# Side-chain replacements in a nanobody designed against Vallitalea Prp

Target, the ribosomal processing cysteine protease Prp from Vallitalea: MIAVNVFTSNEIINGFELSGHAGYSEYGKDIVCAALSVLTINAINSIENFTDDLYDCSTDEQIGYMSFKILDKVSDESHLLLKSMILGIESMIEEYGSDYITLDIKEV

Starting nanobody (VHH): EVQLVESGGGVVQPGRSLRLSCAASGFFLMVHRMHWVRQAPGKGLEWIGNIGDDGNTEYNPSLKSLVTISRDDSTNTLYLQMNSLRAEDTAIYYCARPAIRGPGGELAYWGKGTLVTVSS

In silico complex, binder last:
């Protein structure tokens, strides 16, 4: 099970985190983990390369943890990139079912 | 699991107003265009309107003056305000969401509906 938490403030996405341990023993889990990683890393890379937003990103591969937070104002471009990432994750949940991924929104 | 649950229906007198709610779960309303559709007894589906993720609305021209669609992304809830209700507005009211992929405008996820009866 991989948990995706999306953080909002005043209906603006300002960050997200992923947590959960991916192993080779479960059918379909490696594919889901890889696809989720590509979606999230692409969003982070796009924000880094296309915007001037300040951000913090932390990873811990041993526990399957990643967090990303825009530290100040979220640009319109970054917000669109984060919405695009969420839409992709929802598409994965619709394709593979909710047994592998949970997706929640949290106000901060 | 994607779920849509409509509420707020019931018996209402002609000329009154009514606000319907649609609680969404299993997806974030904030990234989707959402629709309202109704079905009068023995009739086909009639599209009421939609609201985009940006808050922009489109309405069935025949209903435009009578209805308002709104959204509250912080509570993941869609709303339909109906005014000056008439007997012909008696119907089951559904909220619906398009598929993420596929032909444009195809509504893939539907609630079970809420019945509105306009009767004196």

The site centred on a helical face of the target carrying Lys83, the nonpolar Ile86 and Leu87, and the polar cluster of Glu90, Ser91 and Glu94. Beside it, strand residues Val6, Ile13, Leu103 and Ile105 formed a hydrophobic patch with Ile86. The nanobody's CDR1 loop covered this patch, while CDR3 lay against the helix. Residues were numbered sequentially along each chain, without an antibody numbering scheme.

Effects on binding were assessed by computer, so all structures and outcomes were predictions, not measurements. Each design was made from, and compared with, the best one up to that point, called the baseline.

## Lys83 and the hydrophobic patch

Changing aspartate 53 to arginine in CDR2 lowered computed binding. Asp53 had formed a salt bridge with target Lys83, and the variant could not be placed reliably on the target. Putting a positive charge near the lysine probably turned an attraction into a repulsion.

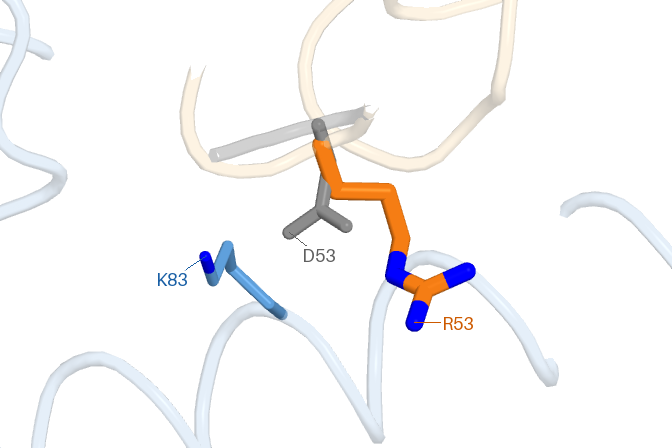
Aspartate 53 to arginine beside target Lys83, with the old side chain in gray, the new one in orange and the target in blue. Only one of the repeated predictions is pictured each time, with dashes for its possible hydrogen bonds; some don't hold up in repeat predictions, and the text doesn't count them.

The CDR1 replacement of phenylalanine 28 to glutamate gave a large predicted loss. Phe28 had rested against target Val6, Ile86, Leu103, Asp104 and Ile105, with its backbone hydrogen-bonded to Glu90. No dependable binding geometry emerged for the variant, plausibly because a carboxylate is costly to bury among mostly nonpolar side chains.

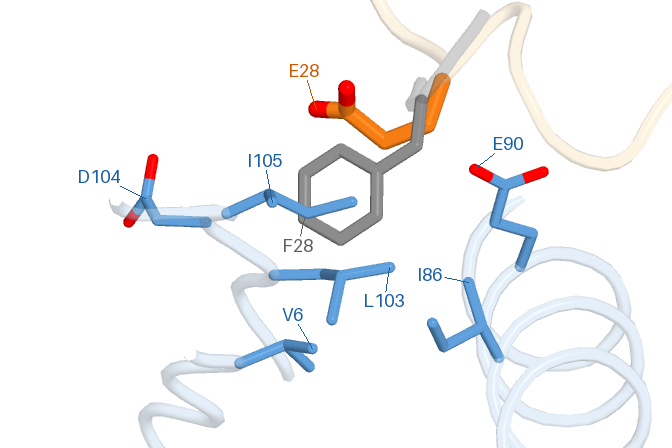
Phenylalanine 28 to glutamate, with target Val6, Ile86, Glu90, Leu103, Asp104 and Ile105.

## CDR1 and CDR3 around Glu90 and Glu94

A design combining arginine 101 to phenylalanine and glycine 102 to serine, both in CDR3, was disfavored by the calculation. Arg101 had only grazed target Ser91, and Gly102, like both new residues, made no consistent contact. The contacts therefore did not explain the loss, and neither replacement could be singled out.

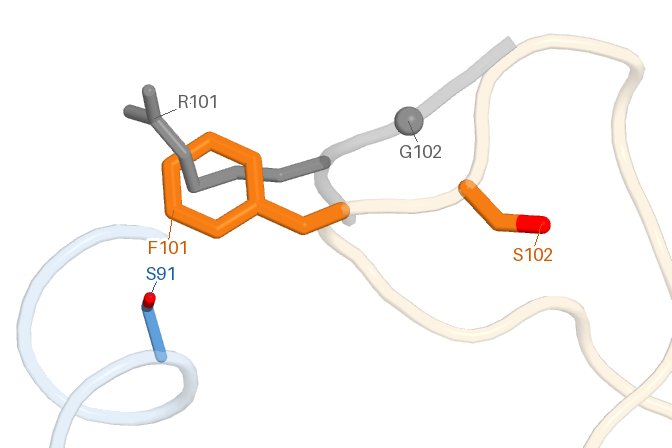
Arginine 101 to phenylalanine and glycine 102 to serine, with target Ser91.

With valine 31 to phenylalanine in CDR1 and arginine 97 to phenylalanine in CDR3, predicted affinity fell sharply. Val31 had lain against target Lys83 and Ile86, and Arg97 had formed a salt bridge with target Glu94. The variant's position was uncertain. Crowding at position 31, loss of the charge pair, or both could have been responsible.

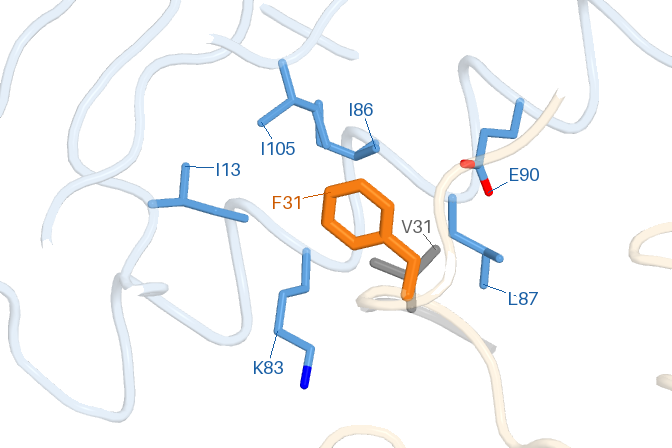
Valine 31 to phenylalanine, with target Ile13, Lys83, Ile86, Leu87, Glu90 and Ile105.

The single replacement of arginine 97 to asparagine was predicted to be severely damaging, and it left no well-defined complex. Asparagine is neutral and shorter than arginine, so it could not reproduce the salt bridge to target Glu94. This suggested that the charge pair mattered in its own right.

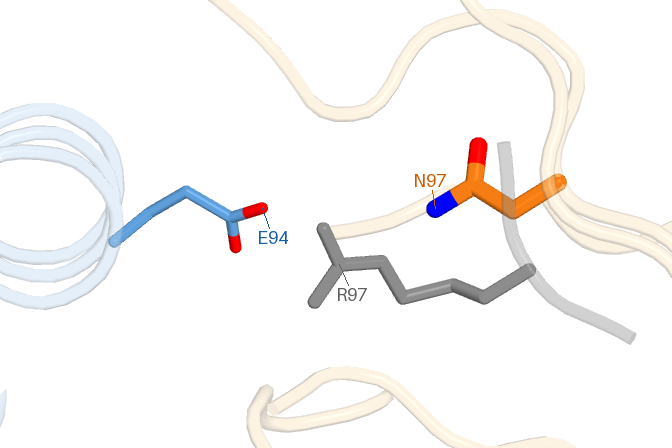
Arginine 97 to asparagine, with target Glu94.

Phenylalanine 28 to proline, together with methionine 30 to leucine in the same loop, sent computed binding far down. Phe28 had covered the hydrophobic patch and Met30 had touched target Ile13, whereas the variant had no trustworthy placement. Proline lacks the amide hydrogen needed for a backbone bond to target Glu90 and may have distorted CDR1, although its effect was not separated from that of Leu30.

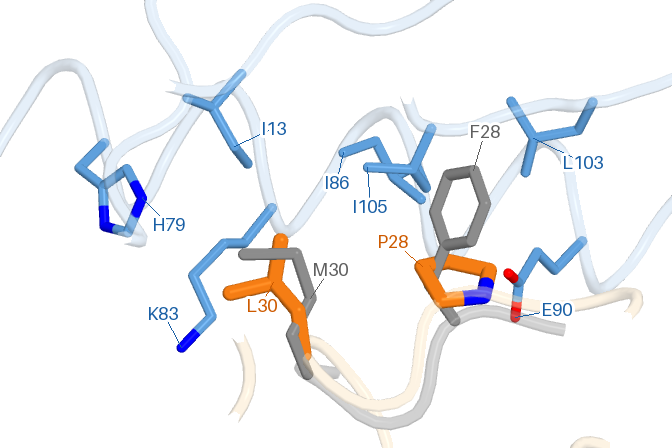
Phenylalanine 28 to proline and methionine 30 to leucine, with target residues including Ile13, Ile86, Glu90 and Ile105.

Changing phenylalanine 27 to serine in CDR1 gave a large predicted gain. The ring had made only marginal contact with target Glu90, whereas the serine formed a hydrogen bond to it, as suits a small hydroxyl beside a carboxylate. Elsewhere, binder Arg97 gained a salt bridge to Glu90, framework Asp73 gained a backbone hydrogen bond to target Glu11, and framework Asn76 met target Ile105. Removing the ring may have let the nanobody settle closer. This design became the baseline.

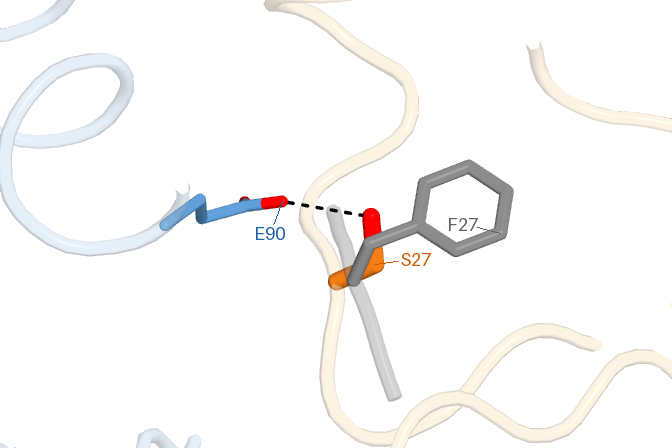
Phenylalanine 27 to serine, with target Glu90.

With arginine 101 to asparagine in CDR3, predicted affinity rose. In the Ser27 baseline, Arg101 had bonded to target Glu94 only through its backbone. Asn101 kept that bond, fitted against target Ser91 and Glu94, and added hydrogen bonds to both side chains and to the Ser91 backbone. The short amide apparently matched this polar surface better than the long arginine, and it was carried forward.

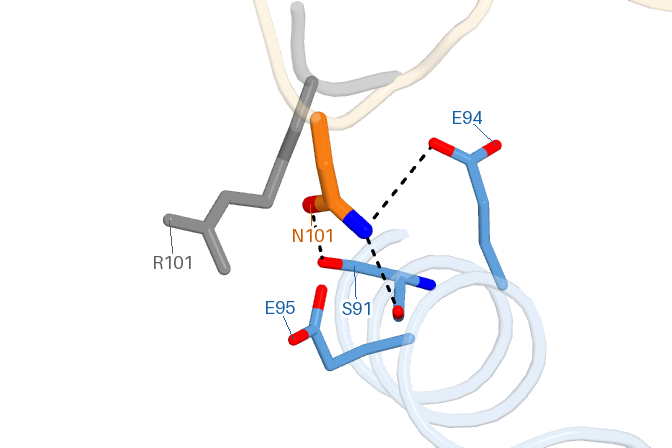
Arginine 101 to asparagine, with target Ser91, Glu94 and Glu95.

The CDR1 replacement of histidine 32 to arginine was strongly disfavored by the calculation. His32 had lain against target Glu90 and hydrogen-bonded to it. Arg32 formed a salt bridge instead, but binder Val31 lost contact with target Leu87, and binder Asn101 no longer packed against target Glu94. The longer side chain seemed to disturb the surrounding fit by more than the charge pair could repay.

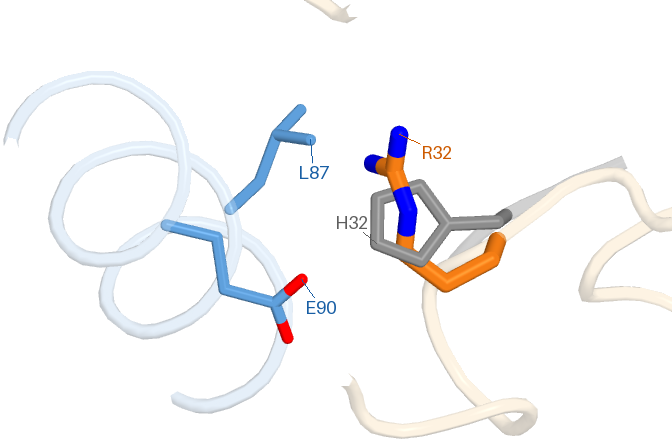
Histidine 32 to arginine, with target Leu87 and Glu90.

## The helix face and adjoining strands

Pairing valine 31 to histidine in CDR1 with isoleucine 100 to serine in CDR3 produced a large predicted loss. Val31 had contacted target Lys83, Ile86 and Leu87, while Ile100 had covered Leu87, Glu90 and Ser91 and bonded to Glu94 through its backbone. The variant could not be positioned with confidence. Both replacements put polar groups near Leu87, a likely cause, but their shares were unresolved.

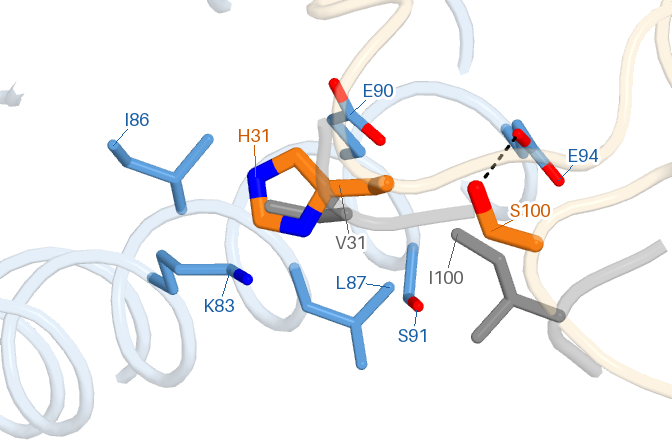
Isoleucine 100 to serine and valine 31 to histidine, with target Lys83, Ile86, Leu87, Glu90, Ser91 and Glu94.

When isoleucine 100 was changed to lysine, computed binding dropped steeply. Lys100 lay against target Ser91 and Glu94, giving up Leu87, Glu90 and the backbone bond to Glu94. Binder Asn101 also lost its hydrogen bonds to Ser91, and binder Asn76 left target Ile105. A positive charge near the glutamates apparently could not substitute for the branched hydrocarbon.

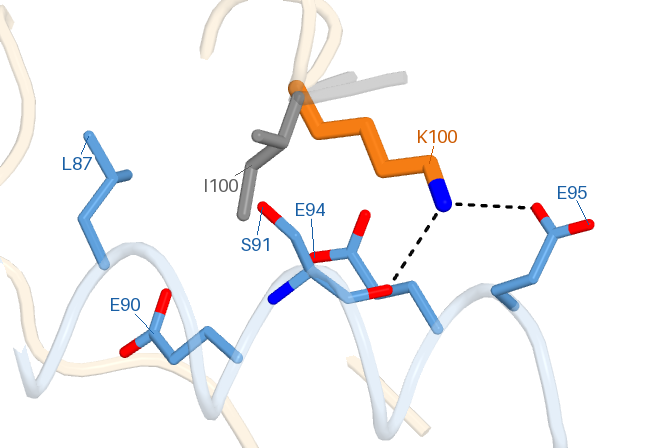
Isoleucine 100 to lysine, with target Leu87, Glu90, Ser91, Glu94 and Glu95.

Arginine 97 to serine was predicted to be highly damaging. In this baseline Arg97 bridged target Glu90 and Glu94, and without it no reliable complex was obtained. As with asparagine, a short neutral side chain presumably left these carboxylates without their countercharge.

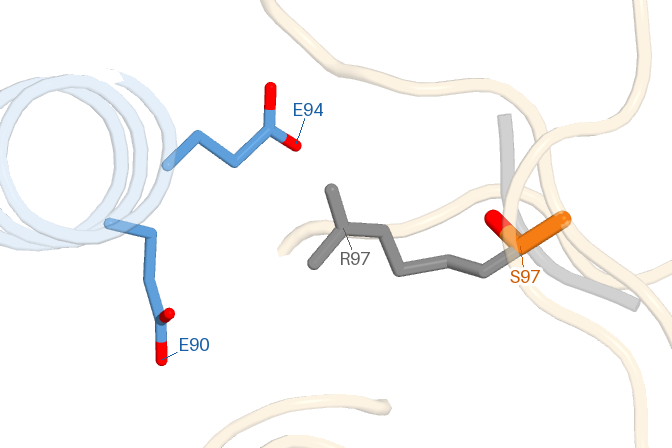
Arginine 97 to serine, with target Glu90 and Glu94.

A design combining phenylalanine 28 to isoleucine in CDR1 and glutamate 58 to aspartate in CDR2 was favored by the calculation. Ile28 retained the contacts with target Val6, Ile86, Leu103 and Ile105 and the backbone bond to Glu90, losing only Asp104. Neither residue at position 58 touched the target consistently. A compact aliphatic group may have suited the patch, but neither replacement was tested alone, and no new contact explained the gain. Both entered the baseline.

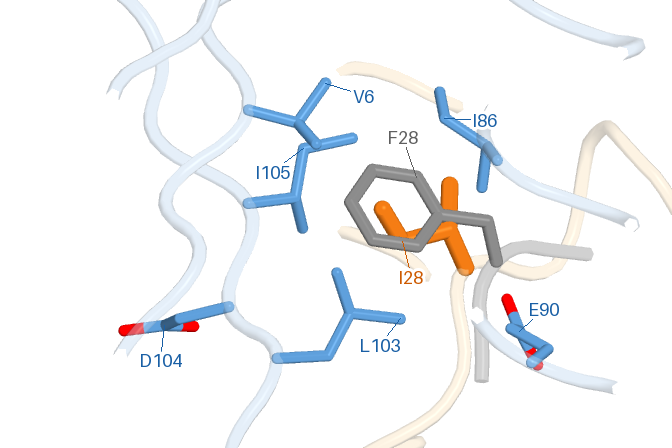
Phenylalanine 28 to isoleucine, with target Val6, Ile86, Glu90, Leu103, Asp104 and Ile105.

After isoleucine 100 was changed to histidine, predicted affinity fell markedly. Of the isoleucine's contacts, His100 kept only target Ser91, and the neighbouring binder Asn101 lost its hydrogen bonds to Ser91 and its backbone bond to Glu94. The flat, polar ring probably shifted this stretch of CDR3 on the helix.

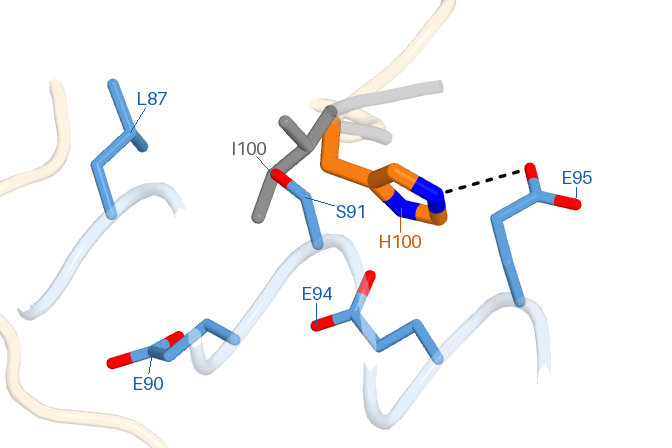
Isoleucine 100 to histidine, with target Leu87, Glu90, Ser91, Glu94 and Glu95.

The replacement of valine 31 to aspartate brought a large predicted loss and left the binding geometry undetermined. Val31 had sat against target Lys83, Ile86 and Leu87. Although aspartate could in principle pair with the lysine, stripping water from its charge beside the nonpolar residues likely cost more.

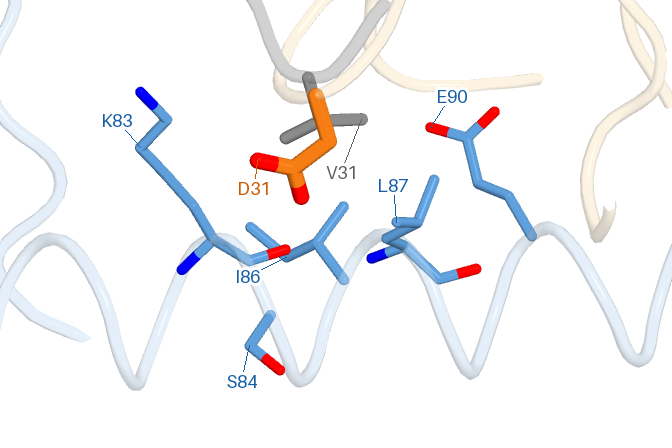
Valine 31 to aspartate, laid onto the earlier design's pose, with target Lys83, Ser84, Ile86, Leu87 and Glu90.

Isoleucine 100 to arginine was heavily disfavored by the calculation. Arg100 kept the contact with target Ser91 and the backbone bond to Glu94, but lost Leu87 and Glu90 and formed no salt bridge. Lysine and histidine had lost the same packing, which pointed to a need for nonpolar bulk here.

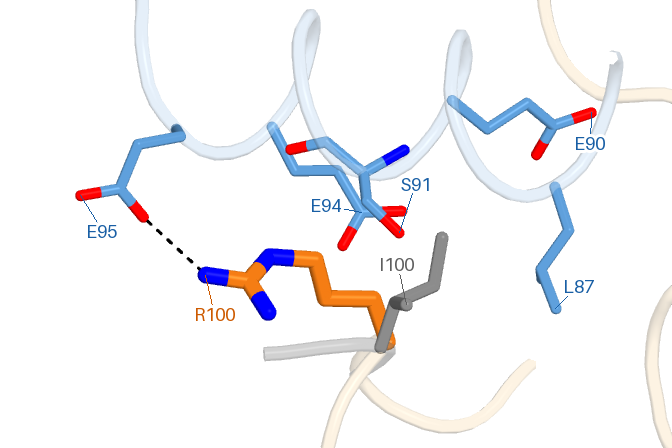
Isoleucine 100 to arginine, with target Leu87, Glu90, Ser91, Glu94 and Glu95.

## The whole interface

The best design carried phenylalanine 27 to serine, phenylalanine 28 to isoleucine, glutamate 58 to aspartate and arginine 101 to asparagine. Its computed binding was far above that of the starting nanobody, and its interface was predicted with confidence.

Final nanobody: EVQLVESGGGVVQPGRSLRLSCAASGSILMVHRMHWVRQAPGKGLEWIGNIGDDGNTDYNPSLKSLVTISRDDSTNTLYLQMNSLRAEDTAIYYCARPAINGPGGELAYWGKGTLVTVSS

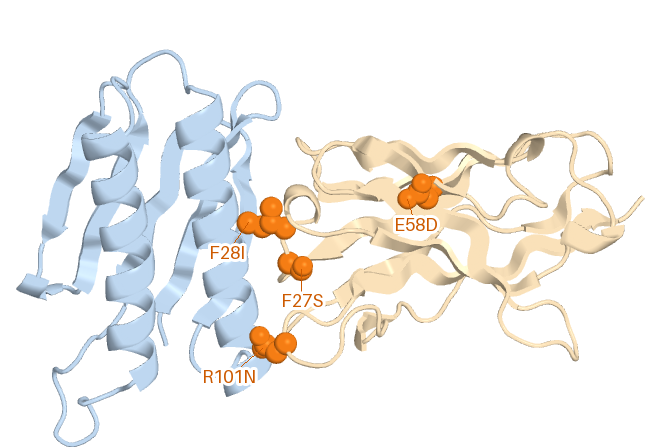
The final complex, with the target in pale blue, the binder in pale orange and side chains that differ from the start as orange spheres.

The predictions favored nonpolar binder side chains on the target's hydrophobic surfaces: isoleucine or phenylalanine at position 28 on the patch, Val31 against Ile86 and Leu87, and Ile100 across Leu87, Glu90 and Ser91. Around the polar cluster they favored hydrogen-bonding groups of modest size, namely binder Ser27 and His32 at Glu90, and Asn101 at Ser91 and Glu94. Charge was favored at particular positions, with binder Arg97 facing target Glu90 and Glu94, and binder Asp53 facing target Lys83.

The predictions argued against removing or reversing those charges, placing acids at positions 28 or 31, and putting lysine, arginine or histidine at position 100. Although the site was rich in glutamate, added positive charge at positions 32 and 100 was disfavored, apparently because it came at the expense of close packing.